Client: The site on my target, LysR family transcriptional regulator homolog 4 from Gammaproteobacteria, features a loop glycine, with no side chain to shield its backbone. My binder is a nanobody, numbered sequentially along the chain.

The target is: MDKIRALIVFRRVVELGSFVAAADDLNLSKAAVSRNINELESYLGCPLINRTTRHLHITDNGQLYYQQVCNVLDALKNADQSVIESSHTLKGKLKISAPMSLGIVEINPIICAFMQEHPELTIDW

The starting nanobody is: DVQLVESGGGLVQPGGSLRLSCAASESISNIISIAWYRQGPGEQRELVAVITSQGNIHYADSVKGRFTISRDNAKNMVYLLMSNLRPEDTAVYYCNRNDEEPWGQGTQVTVSS

The predicted pose of the binder on its target:
């Protein structure tokens, strides 16, 4: 499983409330979108999206996971951007605005690893 | 259960405009997303636009910039404003909540001079 791609697919399905719309937006087949969601749920051991014959439903775990996934994907994007800006130094302030303390807890291992590689950076929580 | 009924189709000249309506039999505030689809002669049904209960919108590339989807929860309506219509927009237009049976009868849009 490509976990980052599965997170991107999951986020978009939740945002659009539709497998078909997410597939169209990401230039994937509906089957590929479904497969990425199924693999992610299997990895986590719980359903994130229940699908009946007539309705798509985001589970309570799905809503909680969605909030964390948004924070993780935004943090990854910000990390990439700091390097792309062609700074000769990584000296600066990285601000992370998490709406809940749970977001900070889930992101911390990633941020900690990044900061160990770039000791000139500071994080404003 | 919730029934969605399409209306507002008709004959229009190229460059013209139409507004399609999707009337729901019950409140749409609990429906995460409602979408417009279309099916041209001899073609497969394709997505046109999606709007969510939170106001997120997605358009197919073929209609982006020309069509506008909106929803009115108080009236249980979803609208598709179609502008700068082209002959290739000729199709039966359907509204549906997740590309699932049953489909309504649709509303015919014909763009012809």
């Amino acid at each position: 499983m490509d976990k980052i791609r599965a997170l991107i697919v999951f986020r978009r399905v939740v945002e659009l409330g539709s497998f078909v719309a997410a597939a169209d937006d990401l230039n994937l087949s509906k089957a590929a979108v479904s497969r990425n969601i199924n693999e992610l749920e299997s990895y986590l051991g719980c359903p994130l999206i229940n699908r009946t014959t007539r309705h798509l439903h985001i589970t309570d775990n799905g809503q909680l996971y969605y909030q964390q996934v948004c924070n993780v994907l935004d943090a990854l994007k910000n990390a990439d951007q700091s390097v792309i800006e062609s700074s000769h130094t990584l000296k600066g302030k990285l601000k992370i605005s998490a709406p809940m303390s749970l977001g900070i807890v889930e992101i911390n291992p990633i941020i900690c690893a990044f900061m160990q590689e770039h000791p000139e950076l500071t994080i404003d929580w | 259960d919730v029934q969605l009924v399409e209306s507002g189709g008709g004959l229009v000249q190229p460059g013209g405009s139409l507004r399609l309506s999707c009337a729901a039999s019950e409140s749409i505030s609990n429906i995460i997303s409602i979408a417009w689809y279309r099916q041209g002669p001899g073609e497969q049904r394709e997505l046109v636009a999606v709007i969510t209960s939170q106001g997120n919108i997605h358009y197919a590339d073929s209609v982006k910039g020309r069509f506008t989807i909106s929803r009115d929860n108080a009236k249980n309506m979803v609208y598709l404003l179609m502008s700068n219509l082209r002959p290739e927009d000729t199709a039966v237009y359907y509204c549906n909540r997740n590309d699932e049976e049953p489909w309504g009868q649709g509303t015919q849009v014909t763009v012809s001079s």

Consultant: That glycine is Gly17, and the site spans target Glu15 to Asp25 and Thr53 to Ile58. All structures and binding effects here are model predictions, not experimental findings.

Client: What do p.Glu100Pro and p.Pro102Lys do together in the nanobody's CDR3?

Consultant: Both original residues rest against target Arg54. The variant underperforms the starting design in silico and has no reliable pose. Removing an acid and adding a base near arginine may be unfavorable, as may moving a proline, but the mutations cannot be judged separately.

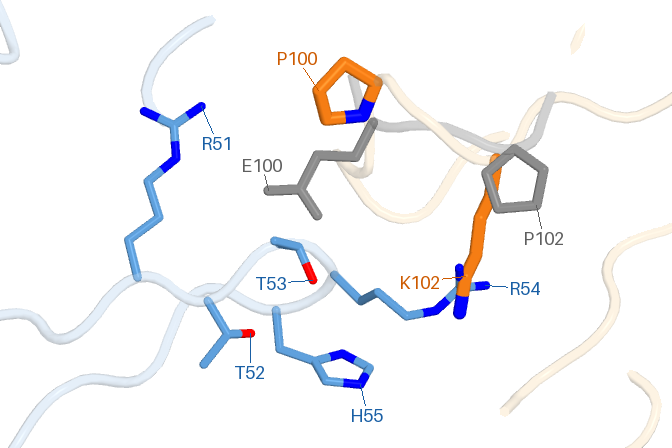
Mutations p.Glu100Pro and p.Pro102Lys overlaid on the earlier pose near target Arg54, with old side chains gray, new ones orange and target residues blue. Throughout, dashed lines are the polar contacts of just the one model drawn; the description keeps to bonds found in a majority of the models.

Client: And p.Glu100Asp alone?

Consultant: This shortens the acid lying against target Arg54. In silico it ties with the starting design, which remains the incumbent, or best so far. Asp100 keeps the contact, so either length seems acceptable.

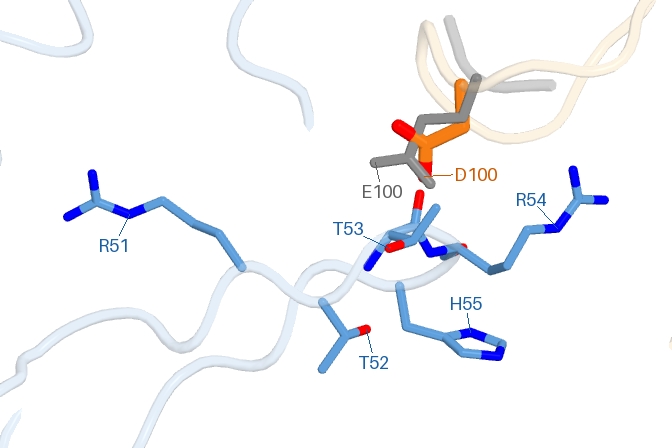
Mutation p.Glu100Asp beside target Arg51 to His55.

Client: What about p.Ser33Ile in CDR1?

Consultant: Ser33 nestles against target Gly17 and hydrogen-bonds to its backbone. The variant underperforms in silico, with no dependable pose. Isoleucine lacks the hydroxyl, and its branched side chain probably crowds the glycine.

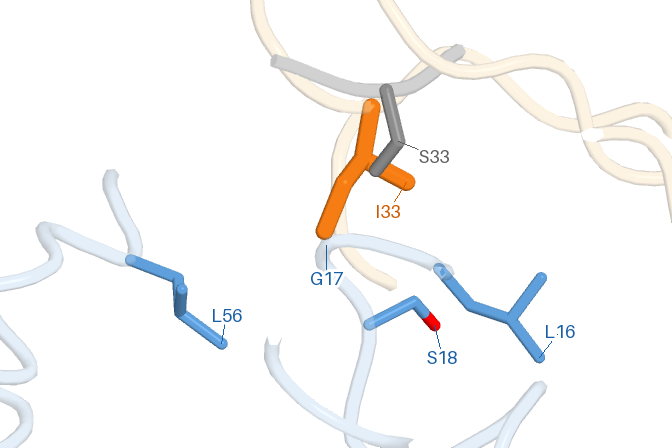
Mutation p.Ser33Ile overlaid on the earlier pose near target Leu16, Gly17 and Ser18.

Client: How does p.Asn98Asp fare?

Consultant: Asn98, in CDR3, only brushes target Gly17 and Leu56. The variant outperforms the incumbent in silico and replaces it. Asp98 merely grazes Leu56, so the contacts do not explain the gain.

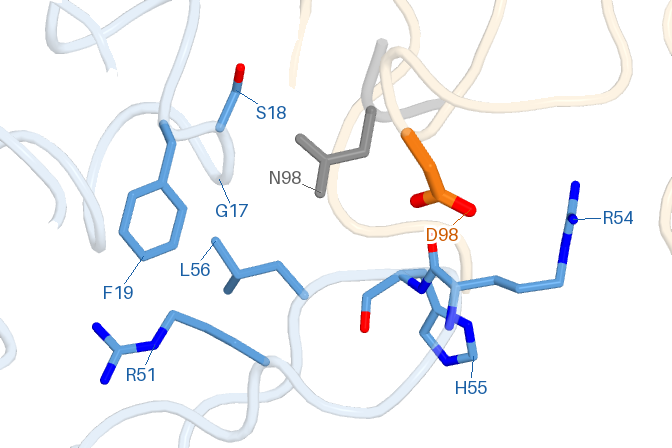
Mutation p.Asn98Asp near target Gly17, Ser18 and Leu56.

Client: With Asp98 in place, what does p.Ser33His do?

Consultant: It puts a polar ring where serine bonds to the backbone of target Gly17. In silico the variant underperforms by a wide margin, and its placement is uncertain. Histidine can hydrogen-bond, so size is the likelier obstacle.

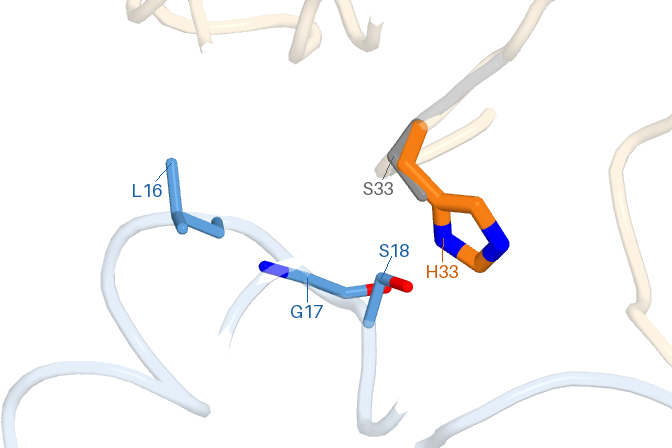
Mutation p.Ser33His overlaid on the earlier pose near target Leu16, Gly17 and Ser18.

Client: And p.Tyr59Asp with p.Asp99Ser?

Consultant: Tyr59, in CDR2, skims target Asp24, while Asp99, in CDR3, touches Val20 and forms a salt bridge with Lys30. The pair greatly underperforms in silico. No trustworthy pose emerges; the lost bridge, repulsion from Asp24, or both could be responsible.

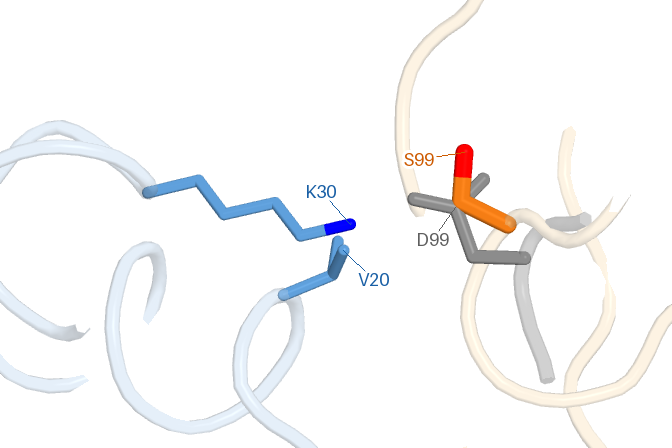
Mutation p.Asp99Ser with target Val20 and Lys30.

Client: What happens with p.Asp98Gly?

Consultant: It removes the side chain that grazes target Leu56. The variant draws level in silico, so Asp98 stays. Gly98 lightly touches target Gly17 and Ser18, while binder Asp99 trades Lys30 for hydrogen bonds to Ser18 and the Phe19 backbone. An acid at 98 appears dispensable.

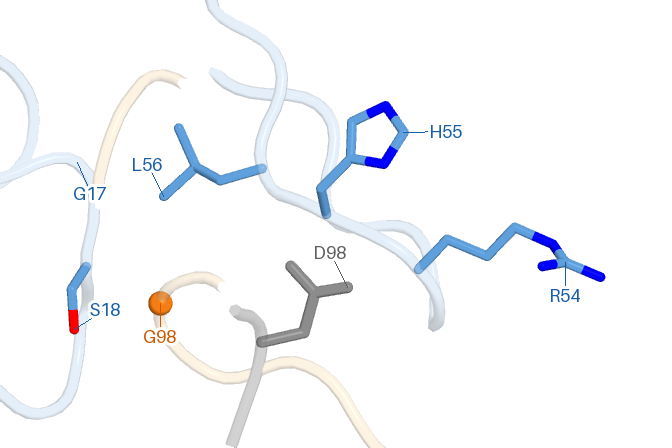
Mutation p.Asp98Gly near target Gly17, Ser18 and Leu56.

Client: How about p.Asp99Tyr?

Consultant: In the incumbent, Asp99 still meets target Val20 and Lys30. Tyrosine underperforms heavily in silico and leaves no reliable pose. A large neutral ring presumably cannot stand in for a compact carboxylate.

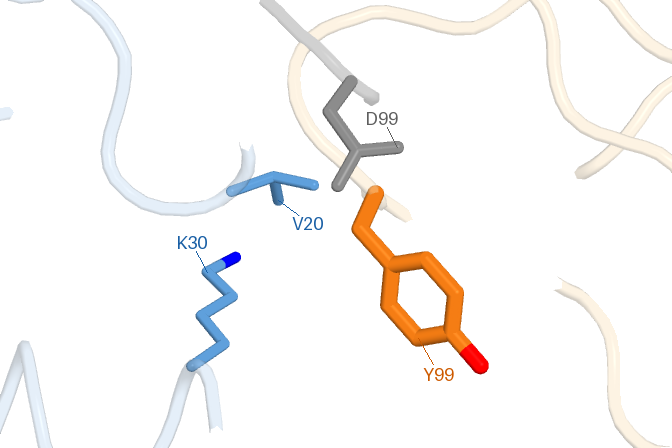
Mutation p.Asp99Tyr with target Val20 and Lys30.

Client: And p.Arg97Lys, keeping the charge?

Consultant: Arg97, in CDR3, lies against target His55. This variant underperforms in silico. Lys97 makes no lasting contact with the target, suggesting that in this design charge alone does not replace arginine's broad, flat tip.

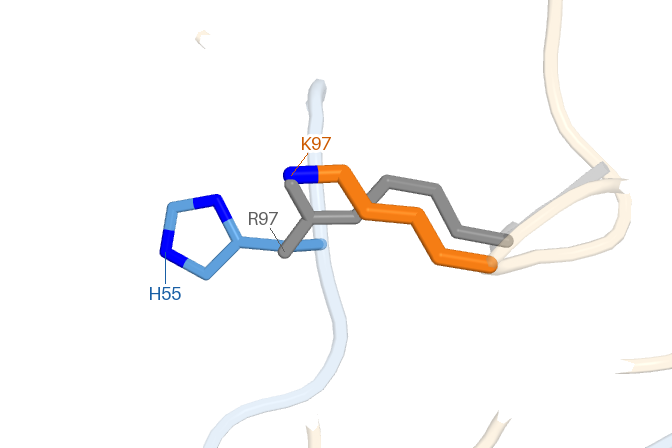
Mutation p.Arg97Lys near target His55.

Client: What does p.Thr52Ser do in CDR2?

Consultant: Binder Thr52 leans on target Leu16. The variant outperforms by a large margin in silico and becomes the incumbent. Ser52 keeps that contact and adds a hydrogen bond to the backbone of target Glu15. Binder Asn56 now also presses against Glu15, and binder Ile32 against target Ile58. Shedding the methyl group probably lets the hydroxyl approach the backbone.

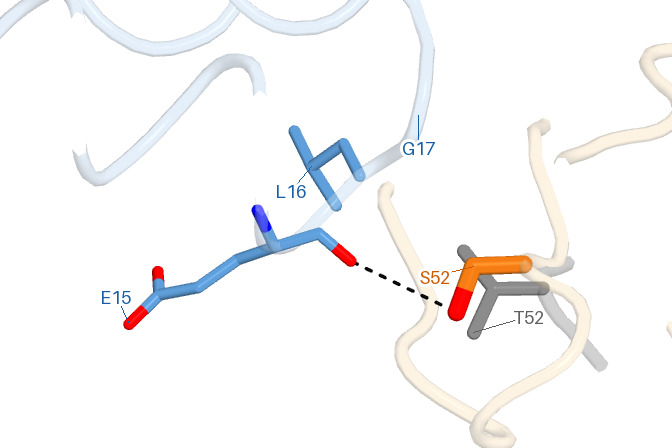
Mutation p.Thr52Ser beside target Glu15, Leu16 and Gly17.

Client: On that background, what about p.Arg97Lys with p.Pro102Trp?

Consultant: Here Arg97 touches and hydrogen-bonds to target His55, and Pro102 just brushes Arg54. The pair outperforms the incumbent in silico, and both mutations carry forward. Lys97 bonds to the Arg54 backbone, while Trp102 only skims target Thr53 and Arg54.

Elsewhere, binder Ile32 moves from target Ile58 to His57, framework Tyr37 meets target Val20, and binder Asp99 takes over from Asp98 in bonding to target Ser18. The loop seems to resettle, but neither mutation can be credited alone, since Ser52 is also new since the earlier lysine variant.

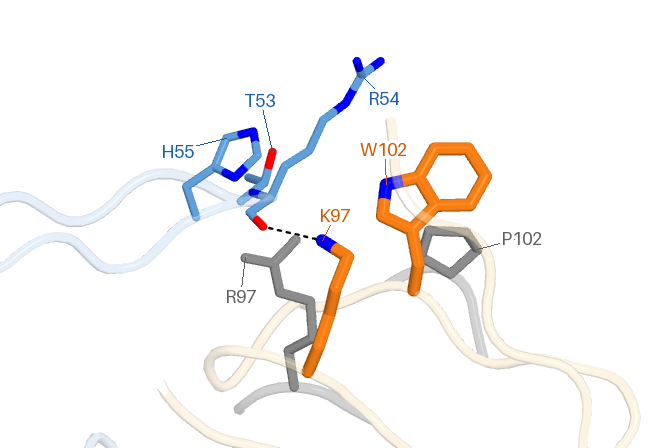
Mutations p.Arg97Lys and p.Pro102Trp beside target Thr53, Arg54 and His55.

Client: And p.His58Gln?

Consultant: His58, in CDR2, lies across target Leu16, Ala21, Asp24 and Asp25, hydrogen-bonding to both acids. In silico, glutamine underperforms. It retains Leu16 and Asp25 and bonds to target Arg12, but gives up Ala21 and Asp24; framework Leu47 also loses target Val20, which binder Asp99 picks up. The ring likely covers this helical patch better than a flexible amide.

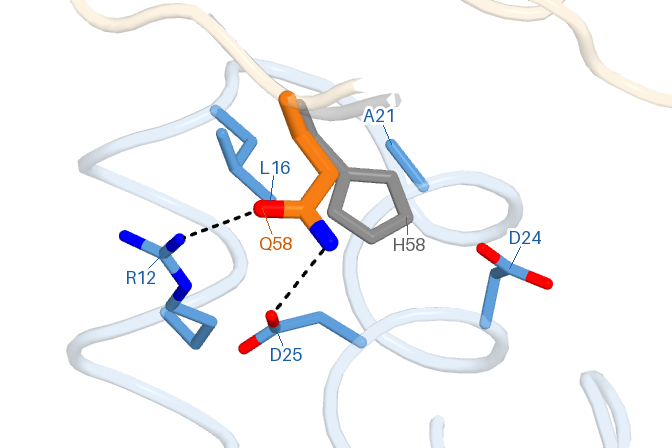
Mutation p.His58Gln among target Arg12, Leu16, Ala21, Asp24 and Asp25.

Client: What comes of p.Tyr59Lys with p.Asp99Leu?

Consultant: Tyr59 skims target Asp24, and Asp99 now hydrogen-bonds to Ser18 and the Phe19 backbone. The variant underperforms severely in silico. Lys59 still only skims Asp24, while Leu99 lies against target Arg51 and Leu56 instead. Binder Lys97 loses its backbone bond, Tyr37 leaves target Val20, and Ile32 returns to target Ile58. Leucine's inability to hydrogen-bond is a plausible cause, though the pair does not isolate it.

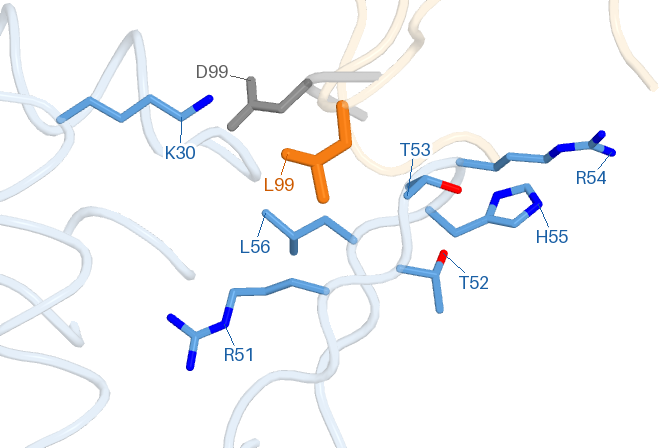
Mutation p.Asp99Leu near target Arg51 and Leu56.

Client: And p.Asp99Ser by itself?

Consultant: It puts a small hydroxyl in place of the acid bonded to target Ser18 and Phe19. In silico this greatly underperforms the incumbent. Ser99 only grazes target Thr53, and the Tyr37 and Ile32 contacts change as in the leucine variant. Being small and polar seems insufficient; the carboxylate probably anchors CDR3.

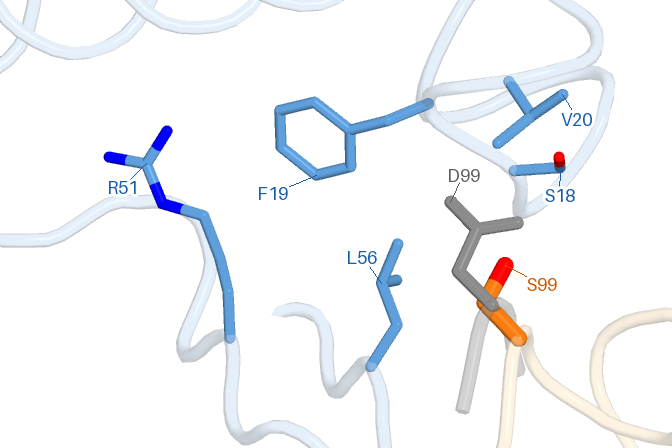
Mutation p.Asp99Ser with target Ser18, Phe19, Val20, Arg51 and Leu56.

Client: How does p.Ser53Asn compare?

Consultant: Ser53, in CDR2, has no consistent target contact. The variant matches the incumbent in silico and is not kept. Asn53 makes no lasting contact either, which may explain the tie. Binder Lys97 comes near the like-charged target Arg54 without evident cost.

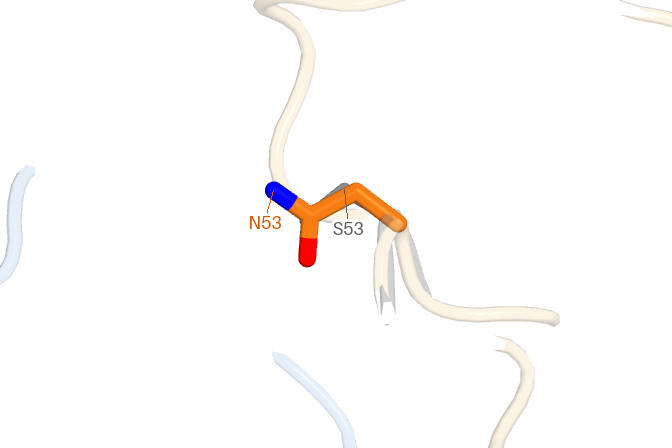
Mutation p.Ser53Asn, with no target residue close enough to draw.

Client: What about p.Ser33Arg?

Consultant: Ser33 still bonds to the backbone of target Gly17. Arginine underperforms drastically in silico, with no credible pose. As with isoleucine and histidine, the likely problem is too much bulk for a close approach.

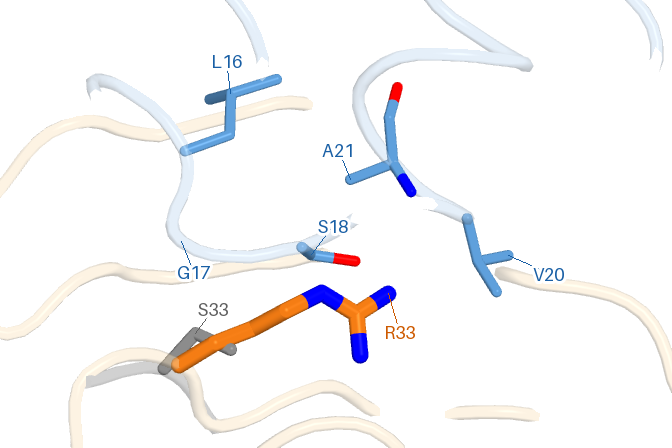
Mutation p.Ser33Arg overlaid on the earlier pose near target Leu16, Gly17, Ser18, Val20 and Ala21.

Client: And p.Asn56His with p.Glu101Leu?

Consultant: Asn56, in CDR2, touches target Glu15 and bonds to its backbone. Glu101, in CDR3, rests on target Thr53, with a hydrogen bond between their backbones. The pair performs on a par in silico, so the incumbent stands. His56 keeps the contact but loses the bond, while Leu101 preserves both, as a backbone bond needs no particular side chain. Both positions look tolerant, although opposing effects could cancel.

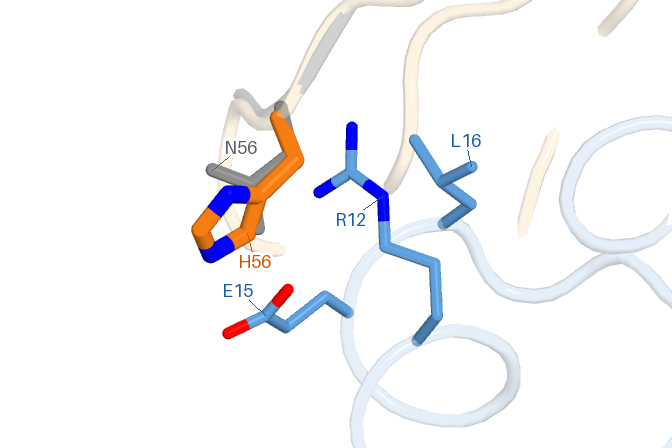
Mutation p.Asn56His near target Arg12, Glu15 and Leu16.

Client: Which design is best overall?

Consultant: The one carrying p.Thr52Ser, p.Arg97Lys, p.Asn98Asp and p.Pro102Trp. It far outperforms the starting nanobody in silico, and its interface is predicted with confidence.

Its sequence is: DVQLVESGGGLVQPGGSLRLSCAASESISNIISIAWYRQGPGEQRELVAVISSQGNIHYADSVKGRFTISRDNAKNMVYLLMSNLRPEDTAVYYCNKDDEEWWGQGTQVTVSS

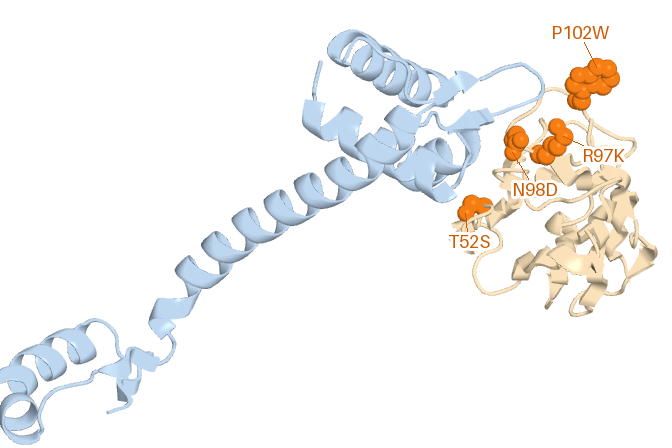
The final complex, with the target pale blue, the binder pale orange and side chains that differ from the start as orange spheres.

Client: So what does this target want from a binder?

Consultant: The predictions favor short polar side chains that reach exposed backbone: binder Ser33 at target Gly17, Ser52 at Glu15, and Asp99 at Phe19 and the neighboring Ser18. They prefer histidine at binder 58, spanning target Leu16, Ala21, Asp24 and Asp25. Binder Tyr37, Leu47 and Val50 supply hydrophobic contact around target Val20 and Ala21, though they are not varied here.

Along the target's Thr53 to Arg54 stretch, either acid serves at binder 100, and Lys97 is favored only in the design that also has Ser52 and Trp102. Binder positions 53, 56, 98 and 101 appear to allow some freedom. For predicted binding, avoid bulk at 33, threonine's extra methyl at 52, glutamine at 58 and loss of the carboxylate at 99.